How does an antibody grip a surface where greasy methionines and leucines sit beside charged aspartates and glutamates? Oily side chains favor burial, while charges are costly to bury without a partner. That is the problem posed by this mostly helical site on a Cytophagales protein annotated as a viral A-type inclusion protein.

The target: MRNAQAIAFSLLLLAGCQSGGNNAEKLEMEVMKVHDEVMPRMDELMDLKSQISTRISRLDSLAAASPSASSLDSLKQDGIATNQALAEADSLMMTWMNQYNPDTLKVLDEAGAVSYLSREKEKIGRVKEKFSSSIERAKKYLQSNP

The starting antibody Fv: VH: EVQLVESGGGLVKPGGSLKLSCTASGFSFSSYSMSWVRQTPEKRLEWVAFIYRSGSTTYYPDTVKGRFTISRDNAENTLYLQMSSLKSEDTAIYYCARQHFFVFDYWGLGTTLTVSS VL: DIQMTQSPSSLSASLGGRVTITCKASQDVYRFLAWYQHKPGKGPRLLIHYASRLQPGIPSRFSGSGSGRDYSFSISNLEPEDVATYYCLQLYSGASFGAGTKLELK

The two are predicted to dock like this:
């Protein structure tokens, strides 16, 4: 449902609109492409987090009403761990955006800029993996624990 | 300290032209995309132009497309808005704004354009 | 174009009180919504981004919430410096601002 074209205004990365450039410029476009692919999933991630939080509150209420229901603790702990995974994904993206420093590129030569951007590509790639895995885990949890 | 200072506003007759400037300091200007946003006399805020950090790509809403041209000189830390075929509805305070991902995080103080007969 | 309907257009409240301002988008903006404070003679100041995330240096008495089309902004423990006009902005598709809410103290 997310529209990557609708976000392009804010994060302008139109590969066909930029002329060829040096290796650092091309690598920065690749970094930003990964960011643009992941960022639309943030809305889904936040919705899942809210749904799991509601489920945990419901389990707390059930446990208070039925003190002998020890199996509810396992479901609650899985929900908490799932929300921690979602929160980590959110934190990784926000930290990456706060720490990605355009001023760093300005003071580096091309080799230094390529090195910096290669590390940033690895970081945003890990953010992408964490988004995918945490969202998938959350969907499985909600399907299994309606 | 991030600072953005607009200048070049004034009184212009309909059909006229005017060029606004915005001088940036306290940050690496060439690393940020920039926009112009205007506040109408009715206190509405309207986005009017966007330019990518390199200057390679620009966007405009339909209301000003073909009449306004945004440009930048990264060596002089200066953003420009060339306006032509001005209309009374272009009367506004014009702000330059720094874009960081999906927000305008720093704005200037504005410069006033009045388009009047 | 995405239309942003902001309400109310003006507010009057007491020191130490709490106010809430809402914005409704004409379509889903997926939390790509920001809140700004604007005082005469100054440029707008970013308070909240991504619907609920406080900018560094902004007091925690400012808050935002919402998803989909419906977004809210609140100020608690009102102080004299909060007298301003407040705007929402969507940056999901183009850029569209709400009409603004003028906050005054009683």
């Amino acid at each position: 449902m997310r529209n990557a074209q609708a976000i392009a205004f804010s994060l302008l990365l139109l590969a066909g609109c930029q002329s060829g450039g040096n290796n650092a410029e091309k690598l920065e476009m690749e970094v930003m492409k990964v960011h643009d692919e992941v960022m639309p999933r943030m809305d889904e991630l936040m919705d899942l987090k809210s749904q799991i939080s509601t489920r945990i509150s419901r389990l707390d209420s059930l446990a208070a009403a039925s003190p002998s229901a020890s199996s509810l603790d396992s479901l609650k702990q899985d929900g908490i761990a799932t929300n921690q995974a979602l929160a980590e994904a959110d934190s990784l993206m926000m930290t990456w955006m706060n720490q990605y420093n355009p001023d760093t590129l300005k003071v580096l030569d091309e080799a230094g800029a390529v090195s910096y951007l290669s590390r940033e590509k690895e970081k945003i790639g890990r953010v992408k993996e964490k988004f995918s895995s945490s969202i998938e885990r959350a969907k499985k949890y909600l399907q299994s624990n309606p | 300290e991030v600072q953005l200072v607009e200048s070049g506003g004034g009184l212009v007759k309909p059909g006229g032209s005017l060029k606004l400037s915005c001088t940036a300091s306290g940050f690496s200007f060439s690393s940020y995309s920039m926009s112009w946003v205007r506040q109408t006399p009715e206190k509405r805020l309207e986005w009017v132009a966007f330019i990518y950090r390199s200057g390679s790509t620009t966007y405009y809403p339909d209301t000003v497309k073909g009449r306004f041209t945004i440009s930048r000189d990264n060596a002089e830390n200066t953003l420009y808005l060339q306006m032509s075929s001005l209309k009374s509805e272009d009367t506004a305070i014009y702000y330059c704004a720094r874009q960081h991902f999906f927000v305008f995080d720093y704005w200037g103080l504005g410069t006033t354009l009045t388009v009047s007969s | 174009d995405i239309q942003m309907t902001q309400s109310p257009s003006s507010l009057s409240a007491s020191l130490g009180g709490r106010v809430t301002i809402t914005c409704k988008a004409s379509q889903d903006v997926y939390r790509f919504l920001a809140w700004y404070q604007h005082k005469p003679g100054k440029g707008p100041r970013l308070l909240i981004h991504y619907a609920s995330r406080l900018q560094p240096g902004i007091p925690s008495r400012f808050s935002g919430s919402g998803s989909g089309r419906d977004y809210s902004f609140s100020i608690s423990n009102l102080e004299p410096e909060d007298v301003a006009t407040y705007y929402c902005l969507q940056l999901y598709s183009g850029a569209s601002f709400g009409a603004g809410t003028k906050l005054e103290l009683k």

Numbering runs sequentially along each chain. Every structure and outcome here is a prediction, with no measured affinity behind it. Each mutant is built on the best design so far, the incumbent, and compared with it.

## Heavy-chain 101, light-chain 53 and 91

Is heavy-chain F101Y + light-chain R53D + L91I an upgrade? No, it's a predicted downgrade. In the incumbent, F101 nestles among target L11, H35, W96 and M97, R53 forms a salt bridge with target D90, and L91 touches target F9 and S10. The mutant has no reliable pose. Placing an aspartate opposite D90 is a plausible culprit, though the other swaps may contribute.

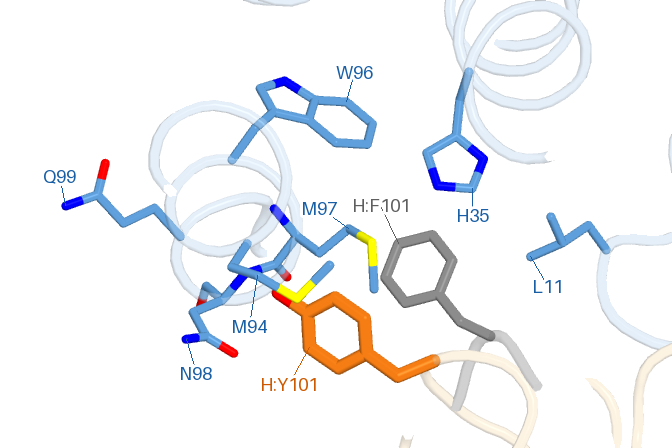
Heavy-chain F101Y overlaid on the earlier pose near target L11, H35, W96 and M97, with the old side chain gray, the new one orange and target residues blue. Dashes in these pictures mark polar contacts in a single prediction; some don't hold up in repeat predictions, and the text doesn't count them.

## Heavy-chain 31, light-chain 32

Would heavy-chain S31D + light-chain F32H lose grip on the target? Yes, its grip is predicted to loosen. S31 rests on target P102, and F32 on target I7 and M39. Both swaps bring more polar groups to nonpolar partners, which may be why no dependable pose emerges.

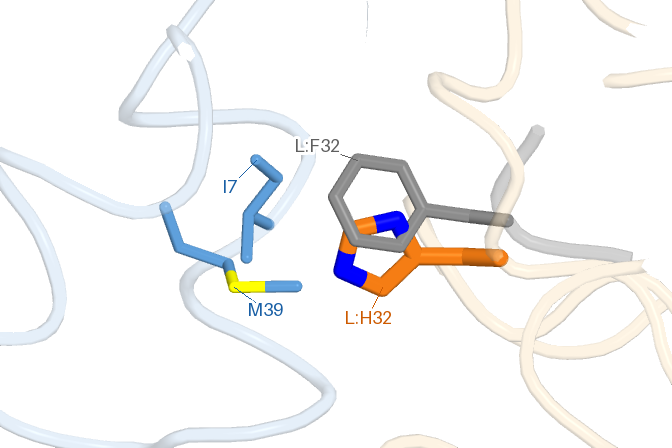
Light-chain F32H overlaid on the earlier pose, with target I7 and M39.

## Light-chain 30

Is light-chain Y30Q bad news for binding? No, the prediction is about neutral. Glutamine leans on target D43 just as tyrosine does, so the ring seems dispensable. The starting design remains the incumbent.

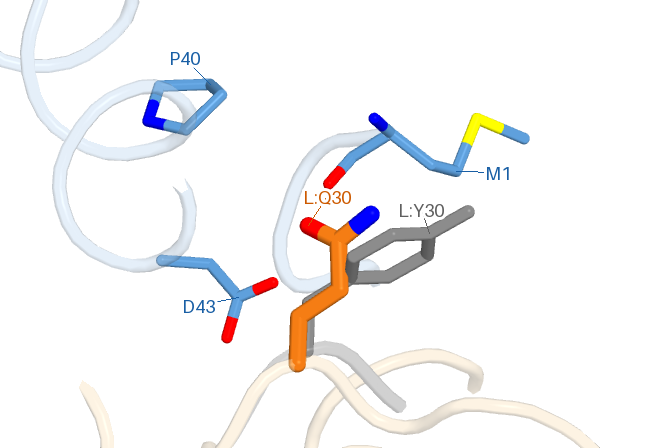
Light-chain Y30Q beside target P40 and D43.

## Heavy-chain 53 and 102

Does heavy-chain R53K + F102Y improve on the incumbent? Yes, it's a predicted upgrade, and both swaps carry forward. Lysine preserves the salt bridge to target E28. Tyrosine keeps phenylalanine's contacts with target M39 and M97 and also reaches I7, S10 and H35. A ring with a polar tip plausibly suits this partly polar patch, though neither swap is tested alone.

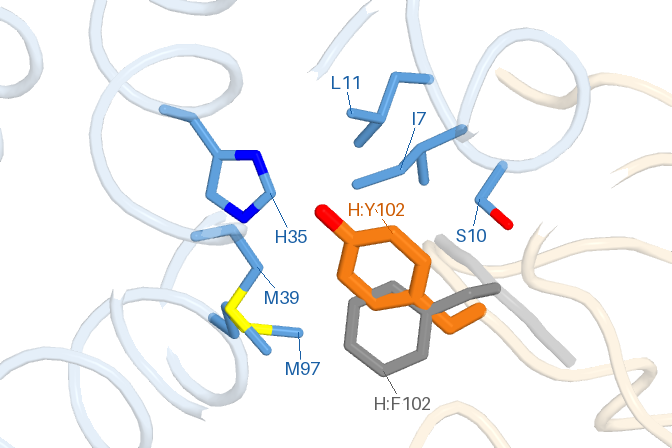
Heavy-chain F102Y among target I7, S10, H35, M39 and M97.

## Heavy-chain 52, light-chain 31 and 92

If heavy-chain Y52L + light-chain R31G + Y92F were made, would its hold weaken? Yes, sharply, according to the prediction. Y52 touches target L13, and Y92 lies along target A6 and I7. R31 does more: it bridges to target D43 and D47, hydrogen-bonds to the D43 backbone and rests on M46. Glycine has no side chain for those jobs, making it the leading suspect in a mutant with no trustworthy pose.

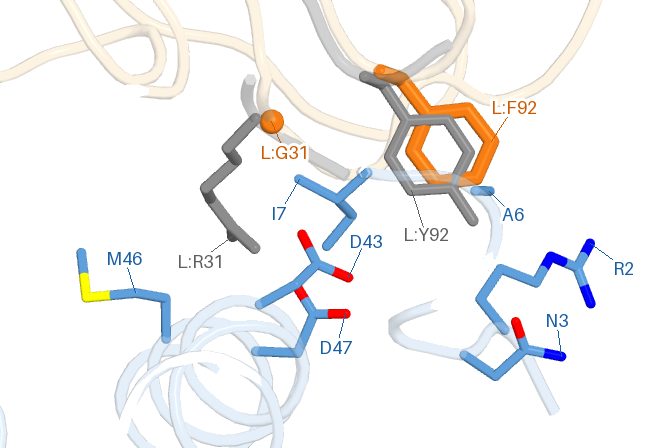
Light-chain Y92F + R31G overlaid on the earlier pose, with target A6, I7, D43, M46 and D47.

## Heavy-chain 31 and 101, light-chain 30

Does heavy-chain S31F + F101I + light-chain Y30N spell trouble? Yes, predicted binding suffers badly. S31 hydrogen-bonds to the backbone of target P102, F101 sits against target H35, W96 and M97, and Y30 meets target R2 and D43. The mutant's placement is uncertain. Phenylalanine may crowd the serine's spot, and branched isoleucine may fit poorly where a flat ring lay.

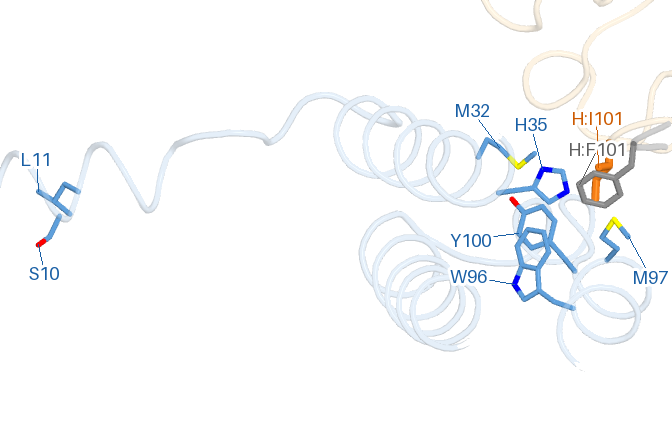
Heavy-chain F101I near target H35, W96 and M97.

## Heavy-chain 53, light-chain 28 and 92

Is heavy-chain K53Q + light-chain D28W + Y92W a step up? No, it's a large predicted downgrade, without a credible pose. Neutral glutamine cannot keep the salt bridge to target E28. Bulky tryptophans also replace D28, which has no steady contact, and Y92, beside target A6 and I7. Lost charge pairing and crowding are both possible causes.

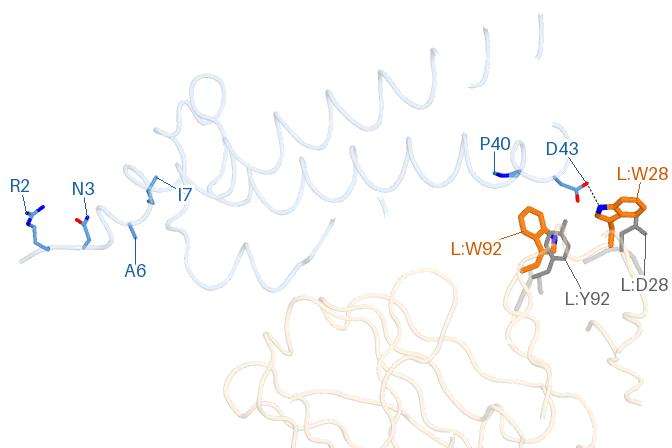
Light-chain Y92W + D28W with target A6, I7, P40 and D43.

## Light-chain 30, 91 and 92

Would light-chain Y30Q + L91R + Y92L lose grip? No, its grip is predicted to tighten, and all three swaps join the incumbent. L91 has no steady contact by now, whereas arginine reaches target F9 and hydrogen-bonds with S10. That could outweigh the losses: Q30 keeps target D43 but drops R2, L92 only grazes target A6 and I7, and heavy-chain Y102 leaves target I7 and H35. Light-chain D28 also ends up near the like-charged target D43. Arginine is the likeliest contributor, but it isn't isolated.

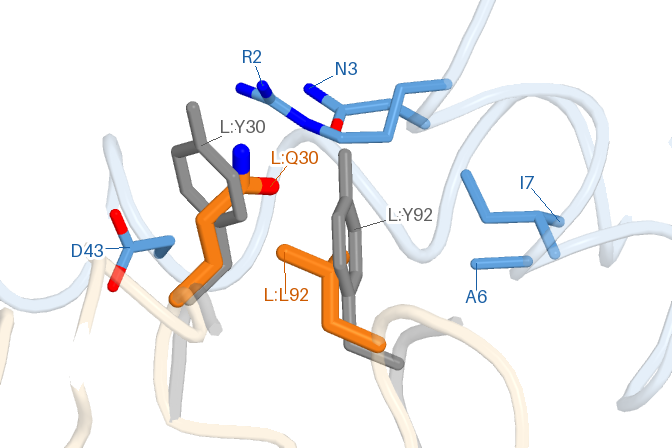
Light-chain Y92L + Y30Q with target R2, A6, I7 and D43.

## Heavy-chain 32, light-chain 50

Is heavy-chain Y32H + light-chain Y50V bad news? Yes, predicted binding suffers. H32 stays on target P102 and adds a hydrogen bond to D103. But Y50 spans target M39, M42, M46 and M94 and hydrogen-bonds to the D43 backbone, while valine retains only M39 and M94. Light-chain R31 also loses its salt bridge to target D47 and its backbone bond to D43. Valine is probably too short for this methionine patch.

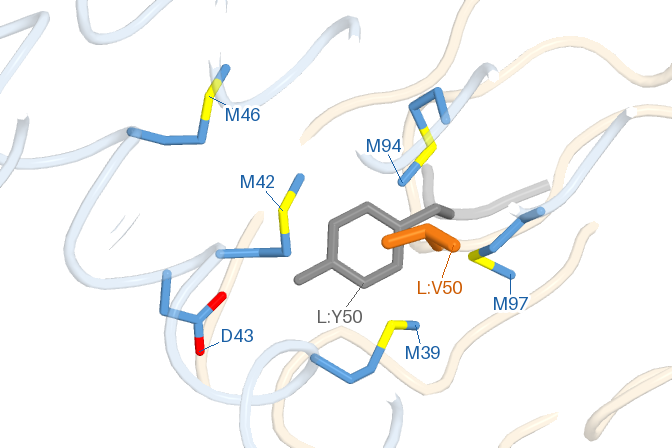
Light-chain Y50V facing target M39, M42, D43, M46 and M94.

## Heavy-chain 33

Is heavy-chain S33H an upgrade? Yes, the prediction favors it, and it carries forward. Serine has no steady contact, and histidine just brushes target L13, which heavy-chain Y52 stops touching. The gain belongs to this swap, but the contacts don't explain it.

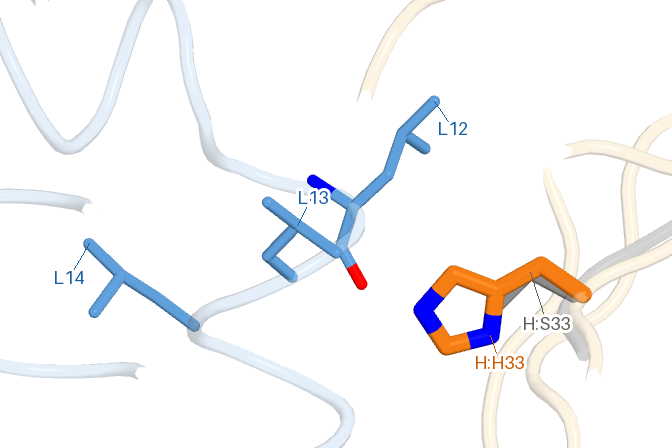
Heavy-chain S33H near target L12, L13 and L14.

## Heavy-chain 59 and 103, light-chain 55

Would heavy-chain Y59P + V103A + light-chain Q55R loosen the hold? No, it's predicted to tighten, giving a new incumbent. None of these positions touches the target steadily, before or after. Instead the pose shifts: heavy-chain Y32 gains a hydrogen bond to target D103, heavy-chain F50 meets target L11, and heavy-chain Y102 regains target H35. The effect looks indirect, perhaps through loop shape.

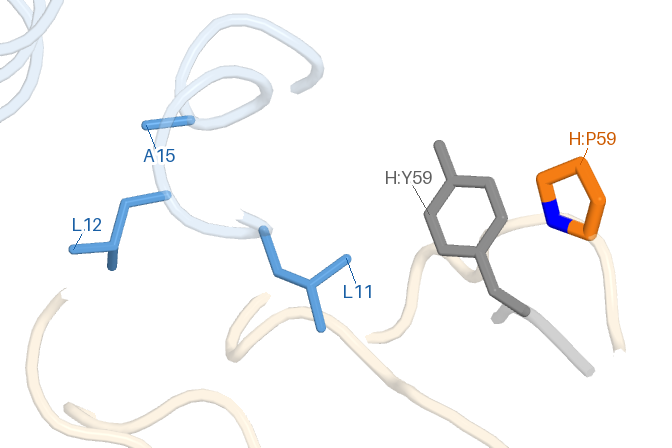
Heavy-chain Y59P with target L11, L12 and A15.

## Heavy-chain 28, 31 and 58

Does heavy-chain S28D + S31P + T58I hurt? Yes, predicted binding falls steeply, and no convincing pose remains. S28 touches target D103 and K106, hydrogen-bonding to D103 through its backbone. S31 rests on target P102, and T58 skims target L11. Aspartate may repel D103, while proline may distort the loop.

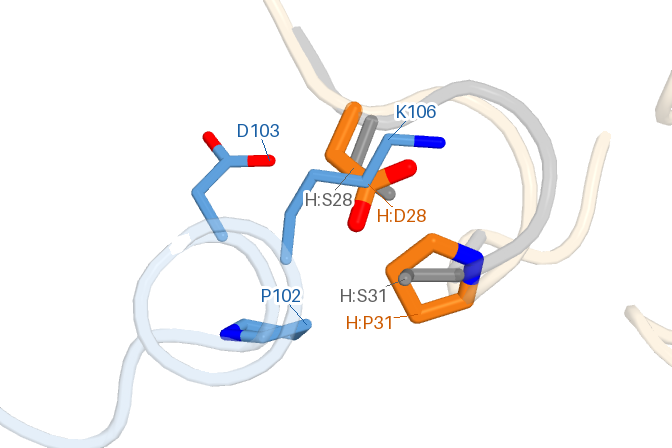
Heavy-chain S28D + S31P overlaid on the earlier pose, with target P102, D103 and K106.

## Heavy-chain 102, light-chain 91

Does heavy-chain Y102F + light-chain R91E beat the incumbent? No, it's a major predicted downgrade. Phenylalanine keeps target M39 and M97 but loses H35. R91, now resting on target L11, becomes a glutamate that hardly reaches target I7, A8 and F9. The pose shifts, adding contacts with target F9 and L13 but pulling heavy-chain Y32 off target D103. Both swaps undo parts of earlier gains, so either could matter.

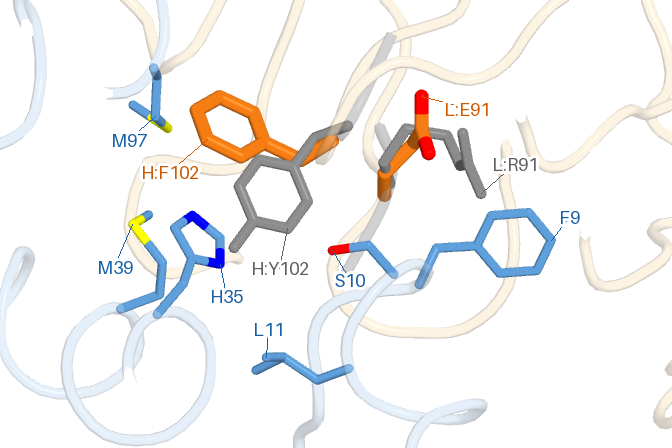
Heavy-chain Y102F + light-chain R91E with target F9, L11, H35, M39 and M97.

## Heavy-chain 27, light-chain 53 and 91

Would heavy-chain F27H + light-chain R53W + R91W lose grip? Yes, its grip is predicted to loosen greatly. Position 27 grazes target D103 either way. W53 spreads over target M39, M42, M93, M94 and M97, but trades the D90 salt bridge for a hydrogen bond. W91 touches target F9 instead of L11, and the pose shifts. The extra oily contact apparently fails to repay what is lost.

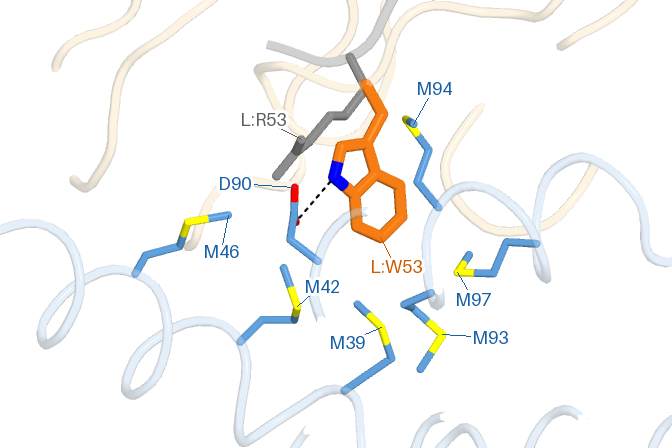
Light-chain R53W among target M39, M42, D90, M93, M94 and M97.

## Heavy-chain 32, light-chain 31

Is heavy-chain Y32T + light-chain R31K bad news? Yes, predicted binding suffers severely. Y32 holds target P102 and D103, and R31 holds target D43, M46 and D47. The mutant adopts a different pose in which neither replacement makes steady contact. Lysine keeps the charge but lacks arginine's broad hydrogen-bonding head, and threonine lacks tyrosine's reach, so either may be responsible.

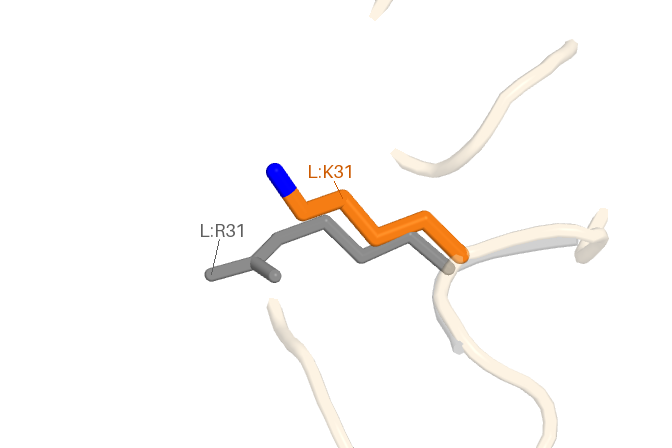
Light-chain R31K with the old binder overlaid on the new pose, and no target residue close enough to draw.

## What the target wants

The best design carries heavy-chain S33H + R53K + Y59P + F102Y + V103A and light-chain Y30Q + Q55R + L91R + Y92L. It is predicted to bind far better than the start, with a confidently modelled interface.

Its sequence: VH: EVQLVESGGGLVKPGGSLKLSCTASGFSFSSYHMSWVRQTPEKRLEWVAFIYKSGSTTPYPDTVKGRFTISRDNAENTLYLQMSSLKSEDTAIYYCARQHFYAFDYWGLGTTLTVSS VL: DIQMTQSPSSLSASLGGRVTITCKASQDVQRFLAWYQHKPGKGPRLLIHYASRLRPGIPSRFSGSGSGRDYSFSISNLEPEDVATYYCLQRLSGASFGAGTKLELK

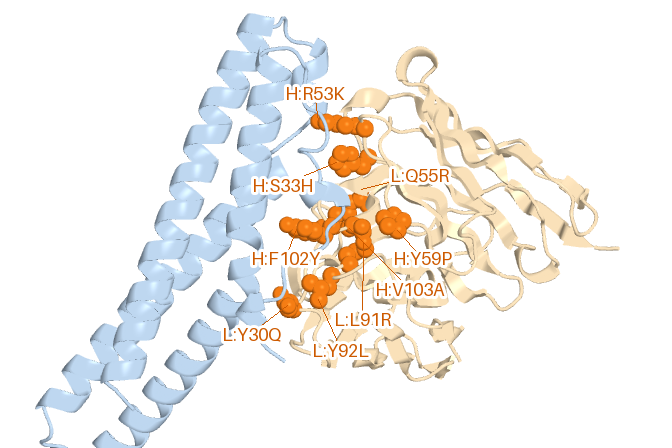
The final complex, with the target pale blue, the binder pale orange and side chains that differ from the start as orange spheres.

The predictions favor aromatic rings on the target's methionine-rich surface. Heavy-chain F101 and Y102 cover target H35, M39, W96 and M97 between them, while light-chain F32 meets target M39 and light-chain Y50 spans target M39, M42 and M94.

Around that core, they favor positive charges facing acids: light-chain R31 at target D43 and D47, light-chain R53 at target D90, and heavy-chain K53 at target E28. Near target P102 and D103, they favor small serines at heavy-chain 28 and 31, with tyrosine at heavy-chain 32. Arginine is preferred at light-chain 91, beside target L11, and histidine at heavy-chain 33. Light-chain 30 accepts either tyrosine or glutamine.

Most swaps come in groups, so these preferences are largely inferred. The predictions argue against removing those positive charges, placing new acids opposite the target's own, shrinking the central rings, or adding tryptophan simply for more contact.